# Reading a minibinder interface on the mannitol EIIA domain

A histidine, set in a loop beside an arginine, is the landmark of this site, with hydrophobic side chains nearby and acidic loops farther out. The target is the PTS EIIA type-2 domain of the mannitol-specific EIICBA component from Buchnera aphidicola subsp. Acyrthosiphon pisum, and its partner is a 90-residue minibinder. Nothing here is measured in a lab: structures and outcomes alike are computed predictions.

Target sequence: FQLNEENIILNQYASNKEEAINIVGKHLVKQGYVKFDYIDSMLEREKMASTWLGESIALPHGTIEAKDSVLKTGIIFCQFPKGVRFGEDVDDIAYLVIGIAAKNNEHIMVVSNITNALDKKDTIQRLSHTTSIKEALSLLTME

Starting binder, our first baseline: QSEKEEILLYRAGKWLYRVGSKLIVKALLREARRSGSEEALREAREIQEELKNPSPESIRKVVKRYLKEQFYFTDEEFENFWRVYLRYSQ

Predicted starting complex, target first:
């Protein structure tokens, strides 16, 4: 898949993870990655087990039963500068909430691209605070 | 799979082990404390110490659990991933 500025949403606020998942899910719908019903699937999936990944990151995505609601593979990269608690501990705060839509057999490459982009010095910290979509895109696509 | 894609998979595996092992230990410690079992707490701390010095088997177990639980990997999909991981881990 390709990342462009339309995939990056900066300076969002949510008081809880359900609100953050709604924001990210609506952008997945808006960009044509998923049907509207995928949002409820993302909320259902989060209840089953948190998508908290650690290191300021959460990866909300839908249940396996919602596979037919995925129209094309893609992500929405959403920044919450004030953080959103996604994990069970009070310090499990996501500043980066990345909504994932993946067609069959594409999950591992989506996750691999995300992890490789973020596993660079200071990248997570810079993405958590940047106000520049061009900088964010550069950080996410820099080799 | 191209060589570039295989390198990305290998790096993802290392990253997934690092974060997955932390999440597993936190969950084990939390459950042990809730139960009040001294044996469960001791076992959780032994796993925590073991994961500081990963073996190929511990890496496999942690990453397999994560990929199957979070992303619904079949056994075949995981074994394909693991074959690539081992090739580059040498």
């Amino acid at each position: 898949f390709q990342l462009n500025e339309e995939n990056i949403i900066l300076n969002q606020y949510a008081s809880n993870k359900e609100e953050a998942i709604n924001i990210v899910g609506k952008h997945l719908v808006k960009q044509g990655y998923v049907k509207f019903d995928y949002i409820d699937s993302m909320l259902e999936r989060e209840k089953m087990a948190s998508t908290w990944l650690g290191e300021s990151i959460a990866l909300p995505h839908g249940t396996i039963e919602a596979k037919d609601s995925v129209l094309k593979t893609g992500i929405i990269f959403c920044q919450f500068p004030k953080g959103v608690r996604f994990g069970e501990d009070v310090d499990d705060i996501a500043y980066l909430v990345i909504g994932i839509a993946a067609k069959n057999n594409e999950h591992i490459m989506v996750v691999s691209n995300i992890t490789n982009a973020l596993d660079k010095k200071d990248t997570i910290q810079r993405l958590s605070h940047t106000t520049s979509i061009k900088e964010a895109l550069s950080l996410l696509t820099m080799e | 799979q191209s060589e570039k894609e295989e390198i990305l998979l290998y790096r993802a595996g290392k990253w997934l082990y690092r974060v997955g092992s932390k999440l597993i230990v936190k969950a084990l410690l939390r459950e042990a404390r809730r139960s009040g079992s001294e044996e469960a707490l001791r076992e959780a701390r032994e796993i925590q110490e073991e994961l500081k010095n990963p073996s190929p088997e511990s890496i496999r177990k942690v990453v397999k659990r994560y990929l199957k639980e979070q992303f619904y990997f079949t056994d075949e999909e995981f074994e394909n991933f693991w074959r690539v991981y081992l090739r580059y881990s040498q």

## Trial 1

There is reason to expect that Trp15Asn with Tyr72Glu weakens binding. On binder helix 1, Trp15 covers target Leu53, Ile57, Thr115 and Asp119, whereas asparagine only hydrogen-bonds to Ser112. In the loop after helix 3, Glu72 gives up the tyrosine's hydrogen bond to target Arg45 and approaches the like charge of Glu65. Either could be costly in this setting, and neither is kept.

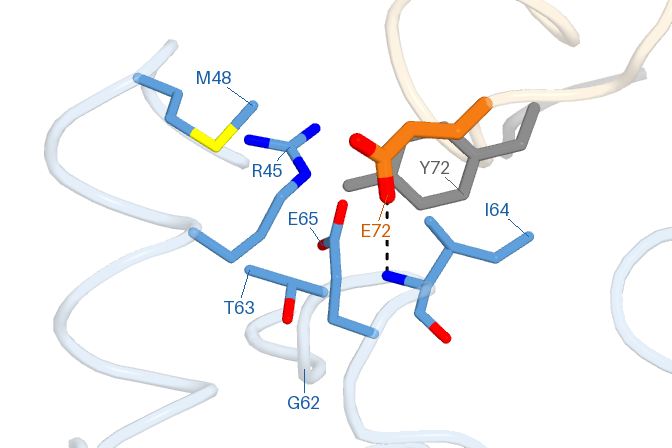
Tyr72Glu, with the old side chain gray, the new one orange, and target residues including Arg45, Ile64 and Glu65 blue. Throughout, dashed lines are the polar contacts of just the one model drawn; only those that persist from model to model count as bonds in the text.

## Trial 2

The binder with Gln70His and Tyr72Met is predicted to outbind the baseline. At the end of helix 3, His70 trades hydrogen bonds with target Arg45, Ser50 and His61 for one to the Trp52 backbone, and rests against Thr51, Leu53 and Leu59. Met72 reaches target His61, Ile100 and His107. The added nonpolar contact may explain the gain, and both replacements enter the baseline.

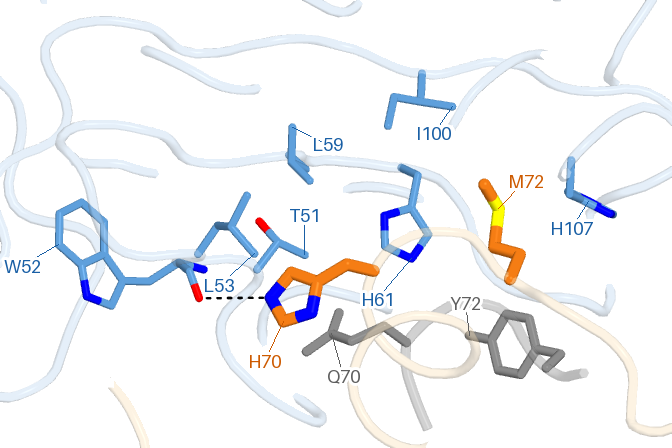
Gln70His and Tyr72Met with target Trp52, Leu53, His61 and His107.

## Trial 3

The Val19Leu, Met72Glu variant is modelled as a far weaker binder than the baseline. Glu72 forms a salt bridge with target Arg45 but leaves His61, Ile100 and His107, while Leu19, on helix 1, keeps target Glu55 and loses Leu53. The new charge pair apparently fails to repay the lost packing.

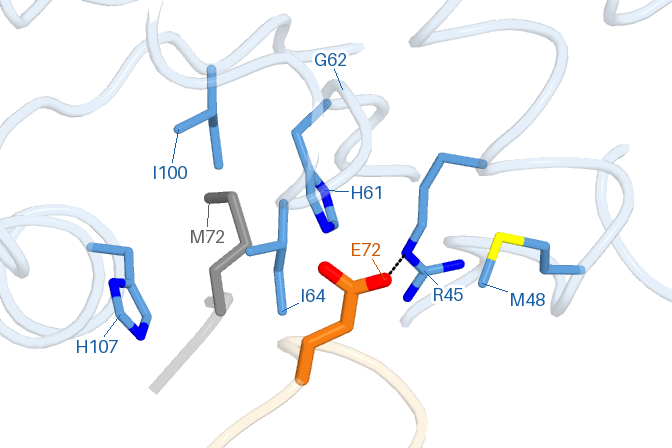
Met72Glu with target Arg45, His61, Ile64 and His107.

## Trial 4

We can expect Arg11Lys with Val19Leu to strengthen binding. Lys11, like the arginine before it, only grazes the target. Leu19 meets the same target residues as valine, Leu53 and Glu55, but nearby the binder's Trp15 adds target Ile114 and Leu118, and its Arg18 pairs with Glu55. Helix 1 may be better seated, though neither replacement can take sole credit. Both are carried forward.

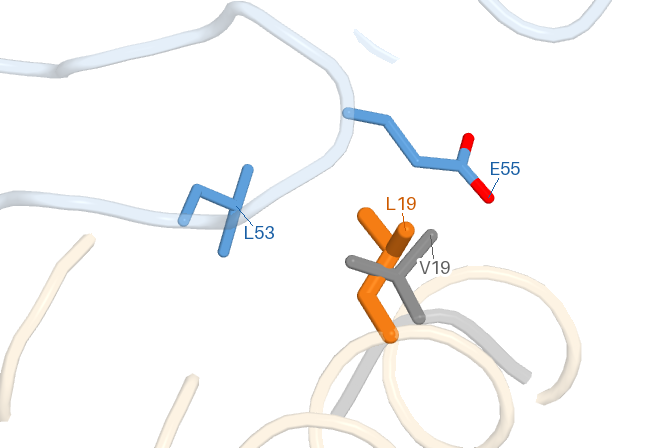
Val19Leu beside target Leu53 and Glu55.

## Trial 5

The binder with His70Gln and Met72Glu is predicted to underperform the baseline by a wide margin. Gln70 recovers hydrogen bonds around target Arg45 but leaves Leu53 and Leu59, and Glu72 exchanges target His61 and His107 for Ile64. The binder shifts, and its Leu23 also parts from target Leu53, so reduced packing is a plausible cost here.

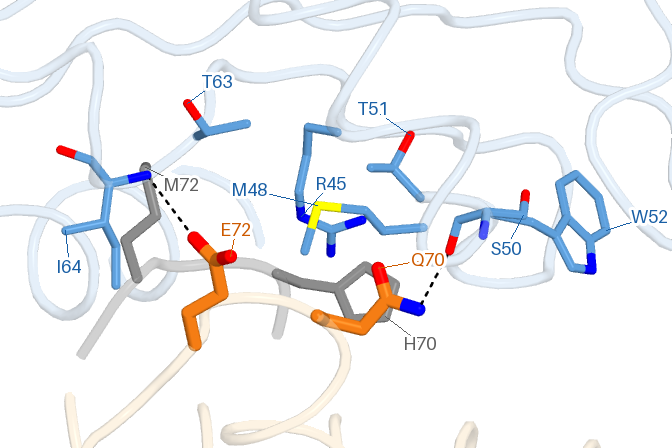
His70Gln and Met72Glu with target Arg45, Ser50, Trp52 and Ile64.

## Trial 6

The Leu8Ala, Glu69Ile, His70Gln, Met72Tyr variant is computed to bind far more weakly than the baseline. Binder positions 70 and 72 return to their starting residues and roughly their starting contacts. Ala8 has a backbone hydrogen bond to target Asn116 in place of packing, and the Ile69 backbone holds target Arg45 but releases His61. Undoing trial 2 probably contributes.

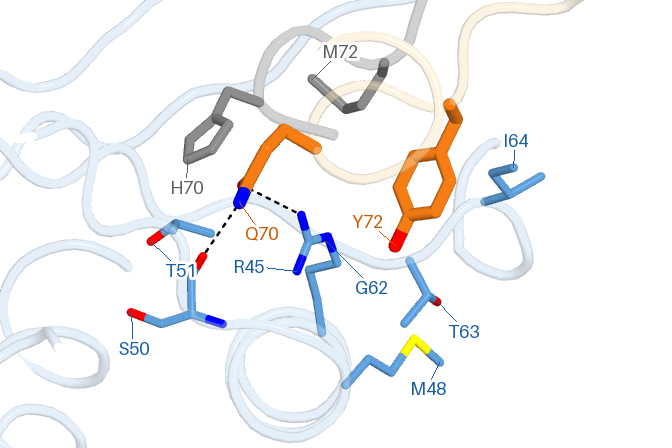
His70Gln and Met72Tyr with target Arg45, Ser50, Thr63 and Ile64.

## Trial 7

There is reason to expect that Trp15Asn with His70Gln makes binding much weaker. The indole's broad footprint, from target Leu53 across to Leu118, shrinks to a hydrogen bond with Asn116. Gln70 again swaps ring packing for polar contacts. Both replacements withdraw from target Leu53, which may be too much for this baseline.

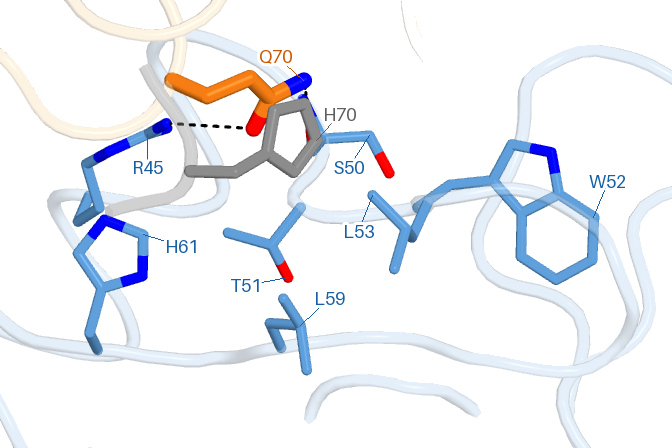
His70Gln with target Arg45, Ser50, Leu53 and His61.

## Trial 8

The binder with Leu19Val, His70Gln, Glu77Gln and Leu86Ile falls far short of the baseline in predicted binding. Val19 keeps the leucine's partners, while Gln70 turns back to target Arg45, Ser50 and His61. On helix 4, Gln77 moves from target His107 to Asn105, and position 86 has no lasting contact either way. Positions 70 and 77 show the clearest losses, but neither is isolated.

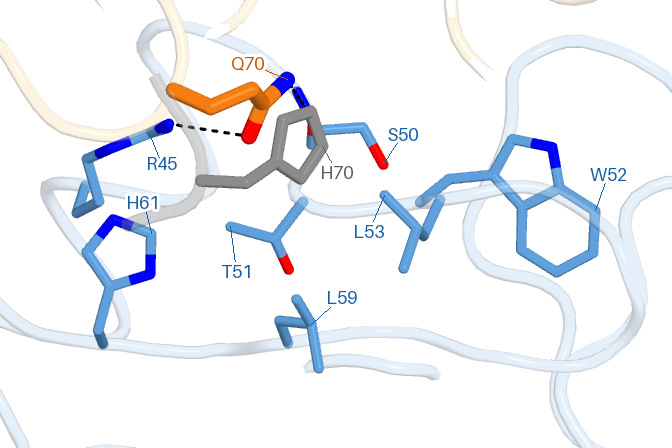
His70Gln among target Thr51, Trp52, Leu59 and His61.

## Trial 9

The Trp15Asn, Met72Glu variant is predicted to be a much weaker binder than the baseline. Asn15 stays against target Thr115, Asn116 and Asp119 but misses the leucines and isoleucines that tryptophan covers. Glu72 leaves target His61 and His107 to pair with Arg45. Retaining the binder's His70 is evidently not enough to support this pair.

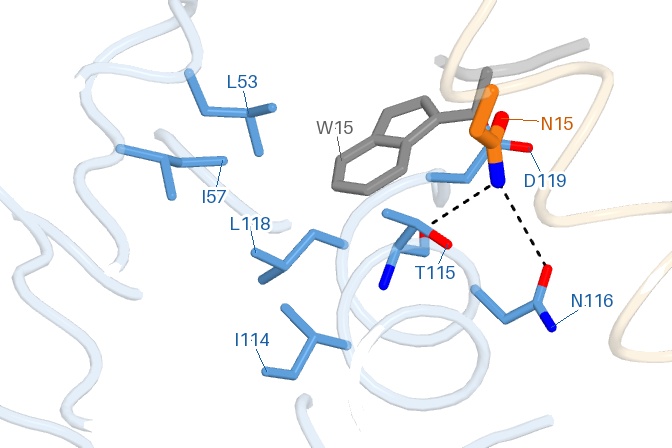
Trp15Asn with target Leu53, Thr115, Asn116 and Asp119.

## Trial 10

Together, Leu9Glu, Lys11Tyr, Trp15His and Phe71Leu are expected to weaken binding greatly. The binder cannot be placed reliably, so only the old contacts can be read. Lys11 is peripheral, but Leu9 lies on target Ile108, Trp15 spans its broad patch, and Phe71 sits among target Leu59, Ile100, Val110 and Val111. Adding charge and shrinking aromatic side chains plausibly undermines this hydrophobic face.

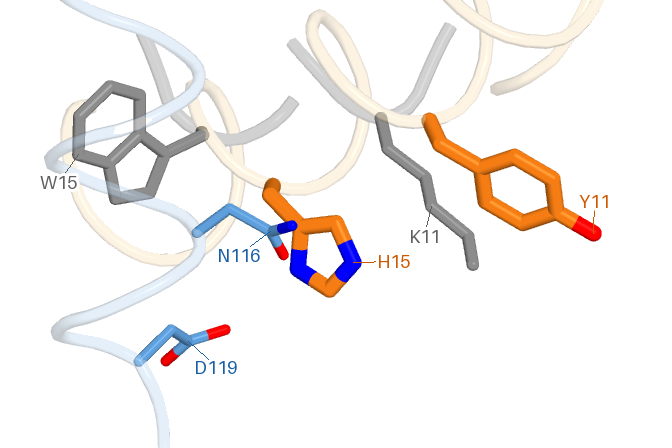
Trp15His and Lys11Tyr near target Asn116 and Asp119, with the old binder laid onto the new pose.

## Trial 11

The binder with His70Gln and Phe73Val trails the baseline badly in modelled affinity. Gln70 makes its familiar exchange of packing for hydrogen bonds. In the binder's loop, Phe73 touches target His107, Ile108 and Val111, whereas the shorter valine reaches only Ile108. Both changes thin the packing around the end of helix 3, a likely source of the drop.

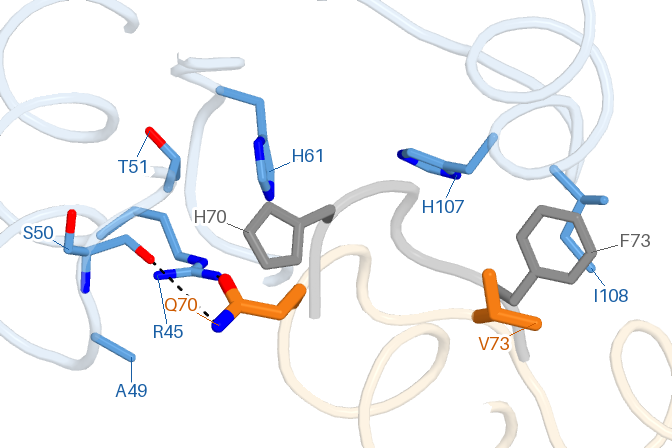
His70Gln and Phe73Val with target Arg45, His61, His107 and Ile108.

## Trial 12

The Lys4Glu, Glu77Gln variant is computed to be a weaker binder than the baseline. Reversing the charge near the start of helix 1 removes a salt bridge to target Glu143. Gln77 abandons target His107 for the backbone of Asn104. These outlying polar contacts may help this baseline, although their shares cannot be separated.

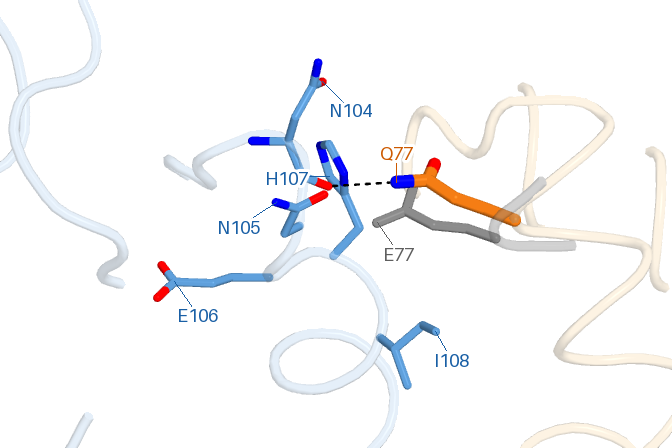
Glu77Gln with target Asn104, Asn105 and His107.

## Trial 13

There is reason to expect that Gly20Gln with Glu69Thr weakens binding. On helix 1, Gln20 just brushes target Leu53, where glycine has no stable contact. Thr69 loses the hydrogen bonds that the Glu69 backbone makes to target Arg45 and His61. The binder also repositions, and its Trp15 slips off target Ile114 and Leu118, so the cost may be partly indirect.

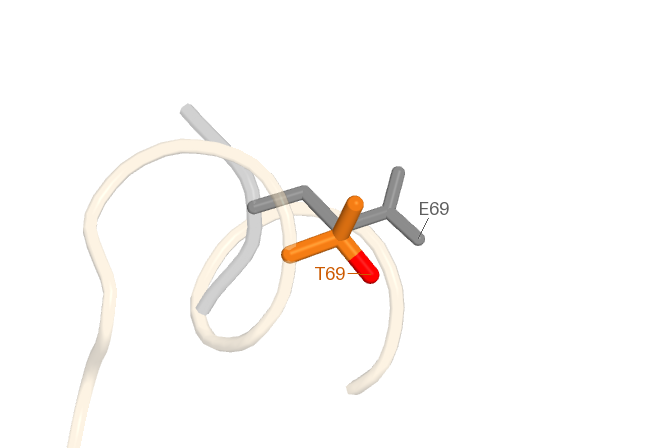
Glu69Thr, with the old binder laid onto the new pose and no target residue close enough to draw.

## Trial 14

The binder with Trp15Asn, Gly20Gln, His70Gln and Met72Glu is predicted to outbind the baseline, and all four replacements are carried forward. The pose shifts. Asn15 retains only target Asp119, and Gln20 skims Leu53. Gln70 hydrogen-bonds to target Arg45, Ser50 and His61, while Glu72 bonds to the target's Ile64 backbone despite nearby Glu65. The binder's Glu5, Leu8 and Leu9 settle on target Met109.

Each of these replacements has appeared in a losing variant, as have the Met109 contacts, so the contacts do not explain the gain. It seems to belong to the combination.

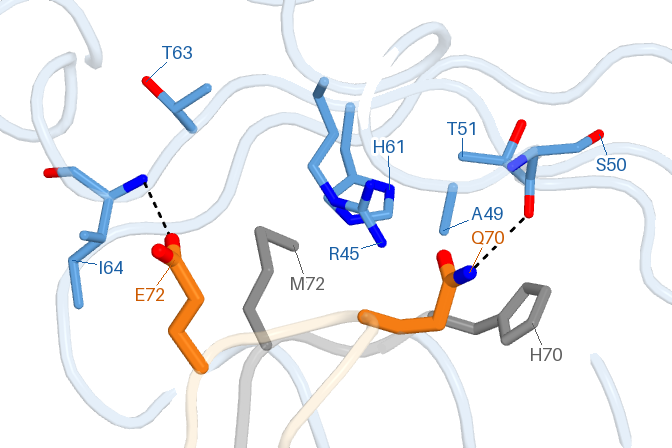
His70Gln and Met72Glu with target Arg45, Ser50, His61 and Ile64.

## Trial 15

The Asn15Ser, Arg18His variant is about the same as the baseline in predicted binding. Ser15 hydrogen-bonds to target Asp119, which asparagine leans against. His18 loses the arginine's salt bridges to target Glu55 and Asp119, suggesting that they are dispensable or offset, perhaps by the new pairing of binder Arg30 with target Glu88. The baseline stays.

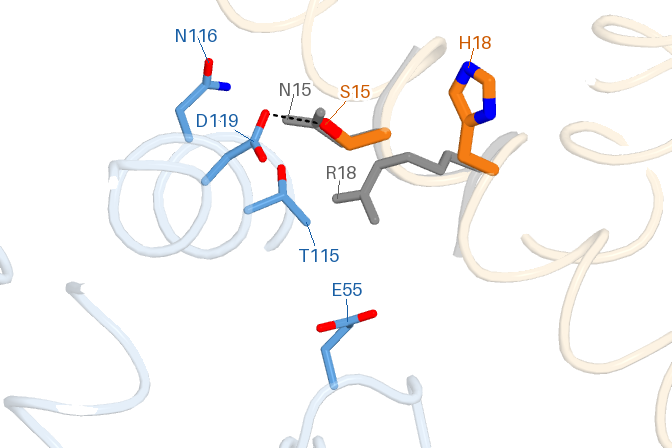
Asn15Ser and Arg18His with target Glu55, Thr115, Asn116 and Asp119.

## Trial 16

We can expect Leu67Trp, Glu69Tyr, Phe71Asn and Glu72Leu to make binding far weaker. No trustworthy arrangement of the complex emerges. In the baseline, Leu67 meets target Ile108, the Glu69 backbone meets Arg45, Phe71 lies against target His61, His107 and Val111, and Glu72 holds Ile64. Replacing that phenyl ring with a small amide is a reasonable suspect, as is the added bulk on helix 3.

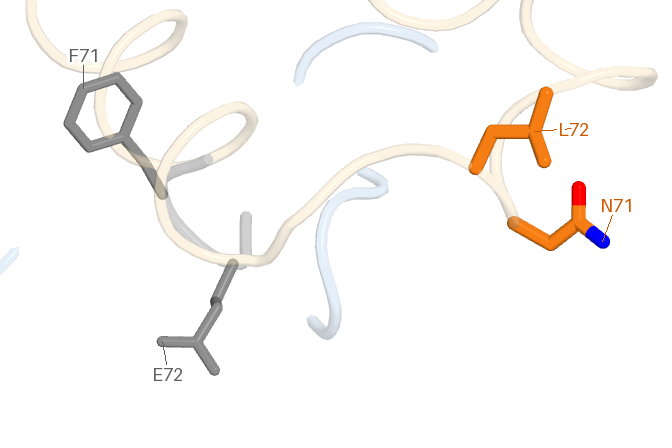
Phe71Asn and Glu72Leu, with the old binder laid onto the new pose and no target residue within drawing range.

## Trial 17

The binder with Ala12Leu and Glu69Ile roughly matches the baseline in computed affinity and is not adopted. Ala12 touches only target Ser112, and leucine adds Ile108, Val111 and Thr115. However, the binder's Leu16 loses target Val111, so packing may simply be redistributed. Ile69 preserves the hydrogen bond to target Arg45, which comes from the backbone and needs no glutamate.

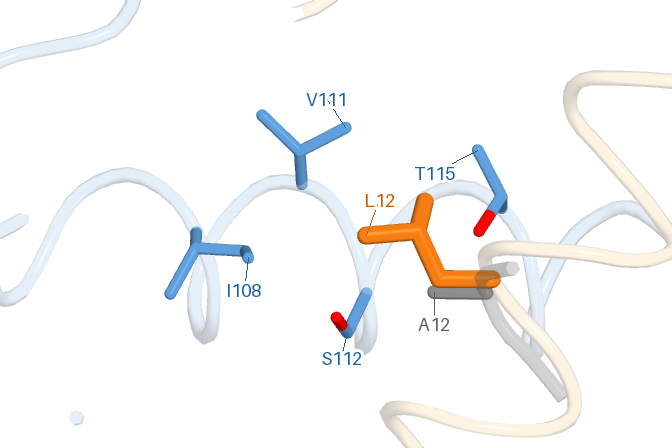
Ala12Leu with target Ile108, Val111, Ser112 and Thr115.

## Trial 18

The Leu23Arg, Glu72Leu variant is predicted to be a weaker binder than the baseline. On helix 1, Arg23 stays on target Trp52 and bonds to its backbone, but loses Leu53. Leu72 still touches target Ile64 but has no side-chain oxygen to accept its backbone hydrogen bond. Either loss could account for the result.

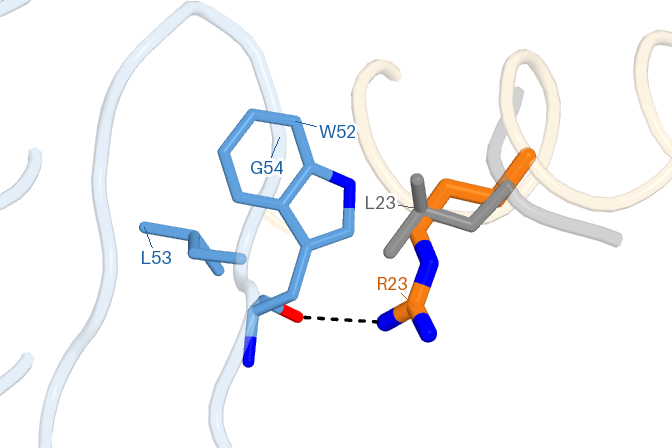
Leu23Arg with target Trp52, Leu53 and Gly54.

## The resulting design

The best design is that of trial 14, predicted to bind far better than the start, from which it differs by Arg11Lys, Trp15Asn, Val19Leu, Gly20Gln and Tyr72Glu. It contains the very pair that loses in trial 1, now accompanied by changes at binder positions 11, 19 and 20.

Final sequence: QSEKEEILLYKAGKNLYRLQSKLIVKALLREARRSGSEEALREAREIQEELKNPSPESIRKVVKRYLKEQFEFTDEEFENFWRVYLRYSQ

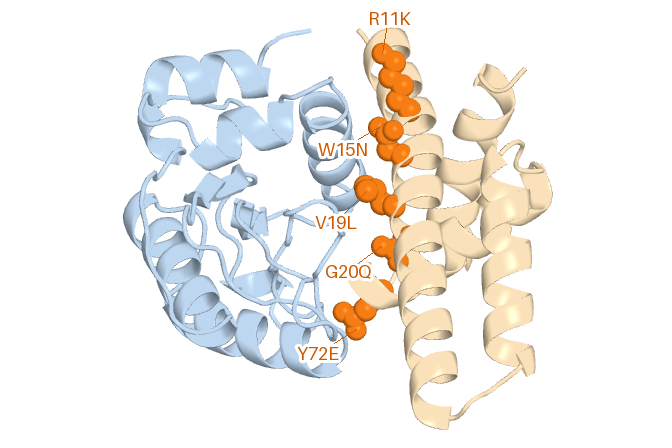
The whole final complex, with the target pale blue, the binder pale orange and side chains that differ from the start as orange spheres.

## What this target wants

The predictions favor a binder that covers two hydrophobic areas. Binder leucines 8, 9, 16 and 67 and phenylalanines 71, 73 and 81 meet the target helix bearing Ile108, Met109 and Val111, while binder Leu19, Leu23 and Tyr66 gather on target Leu53. Basic side chains at binder positions 18, 22, 26 and 30 complement the acidic surface, though Arg18 appears replaceable.

Around target Arg45 and His61, two arrangements are favored. One uses the packing of binder His70 and Met72, with Trp15 on helix 1. The other, ranked higher, uses hydrogen-bonding Gln70 and Glu72 together with Asn15 and Gln20. Both keep the backbone of binder position 69 on target Arg45.

The predictions argue against partial mixtures of these arrangements. They also disfavor variants that shrink binder Phe71 or Phe73 or put a charge in place of Leu9 or Leu23, although each of those changes is seen only alongside others. On this surface, a replacement is best judged together with the rest of the interface.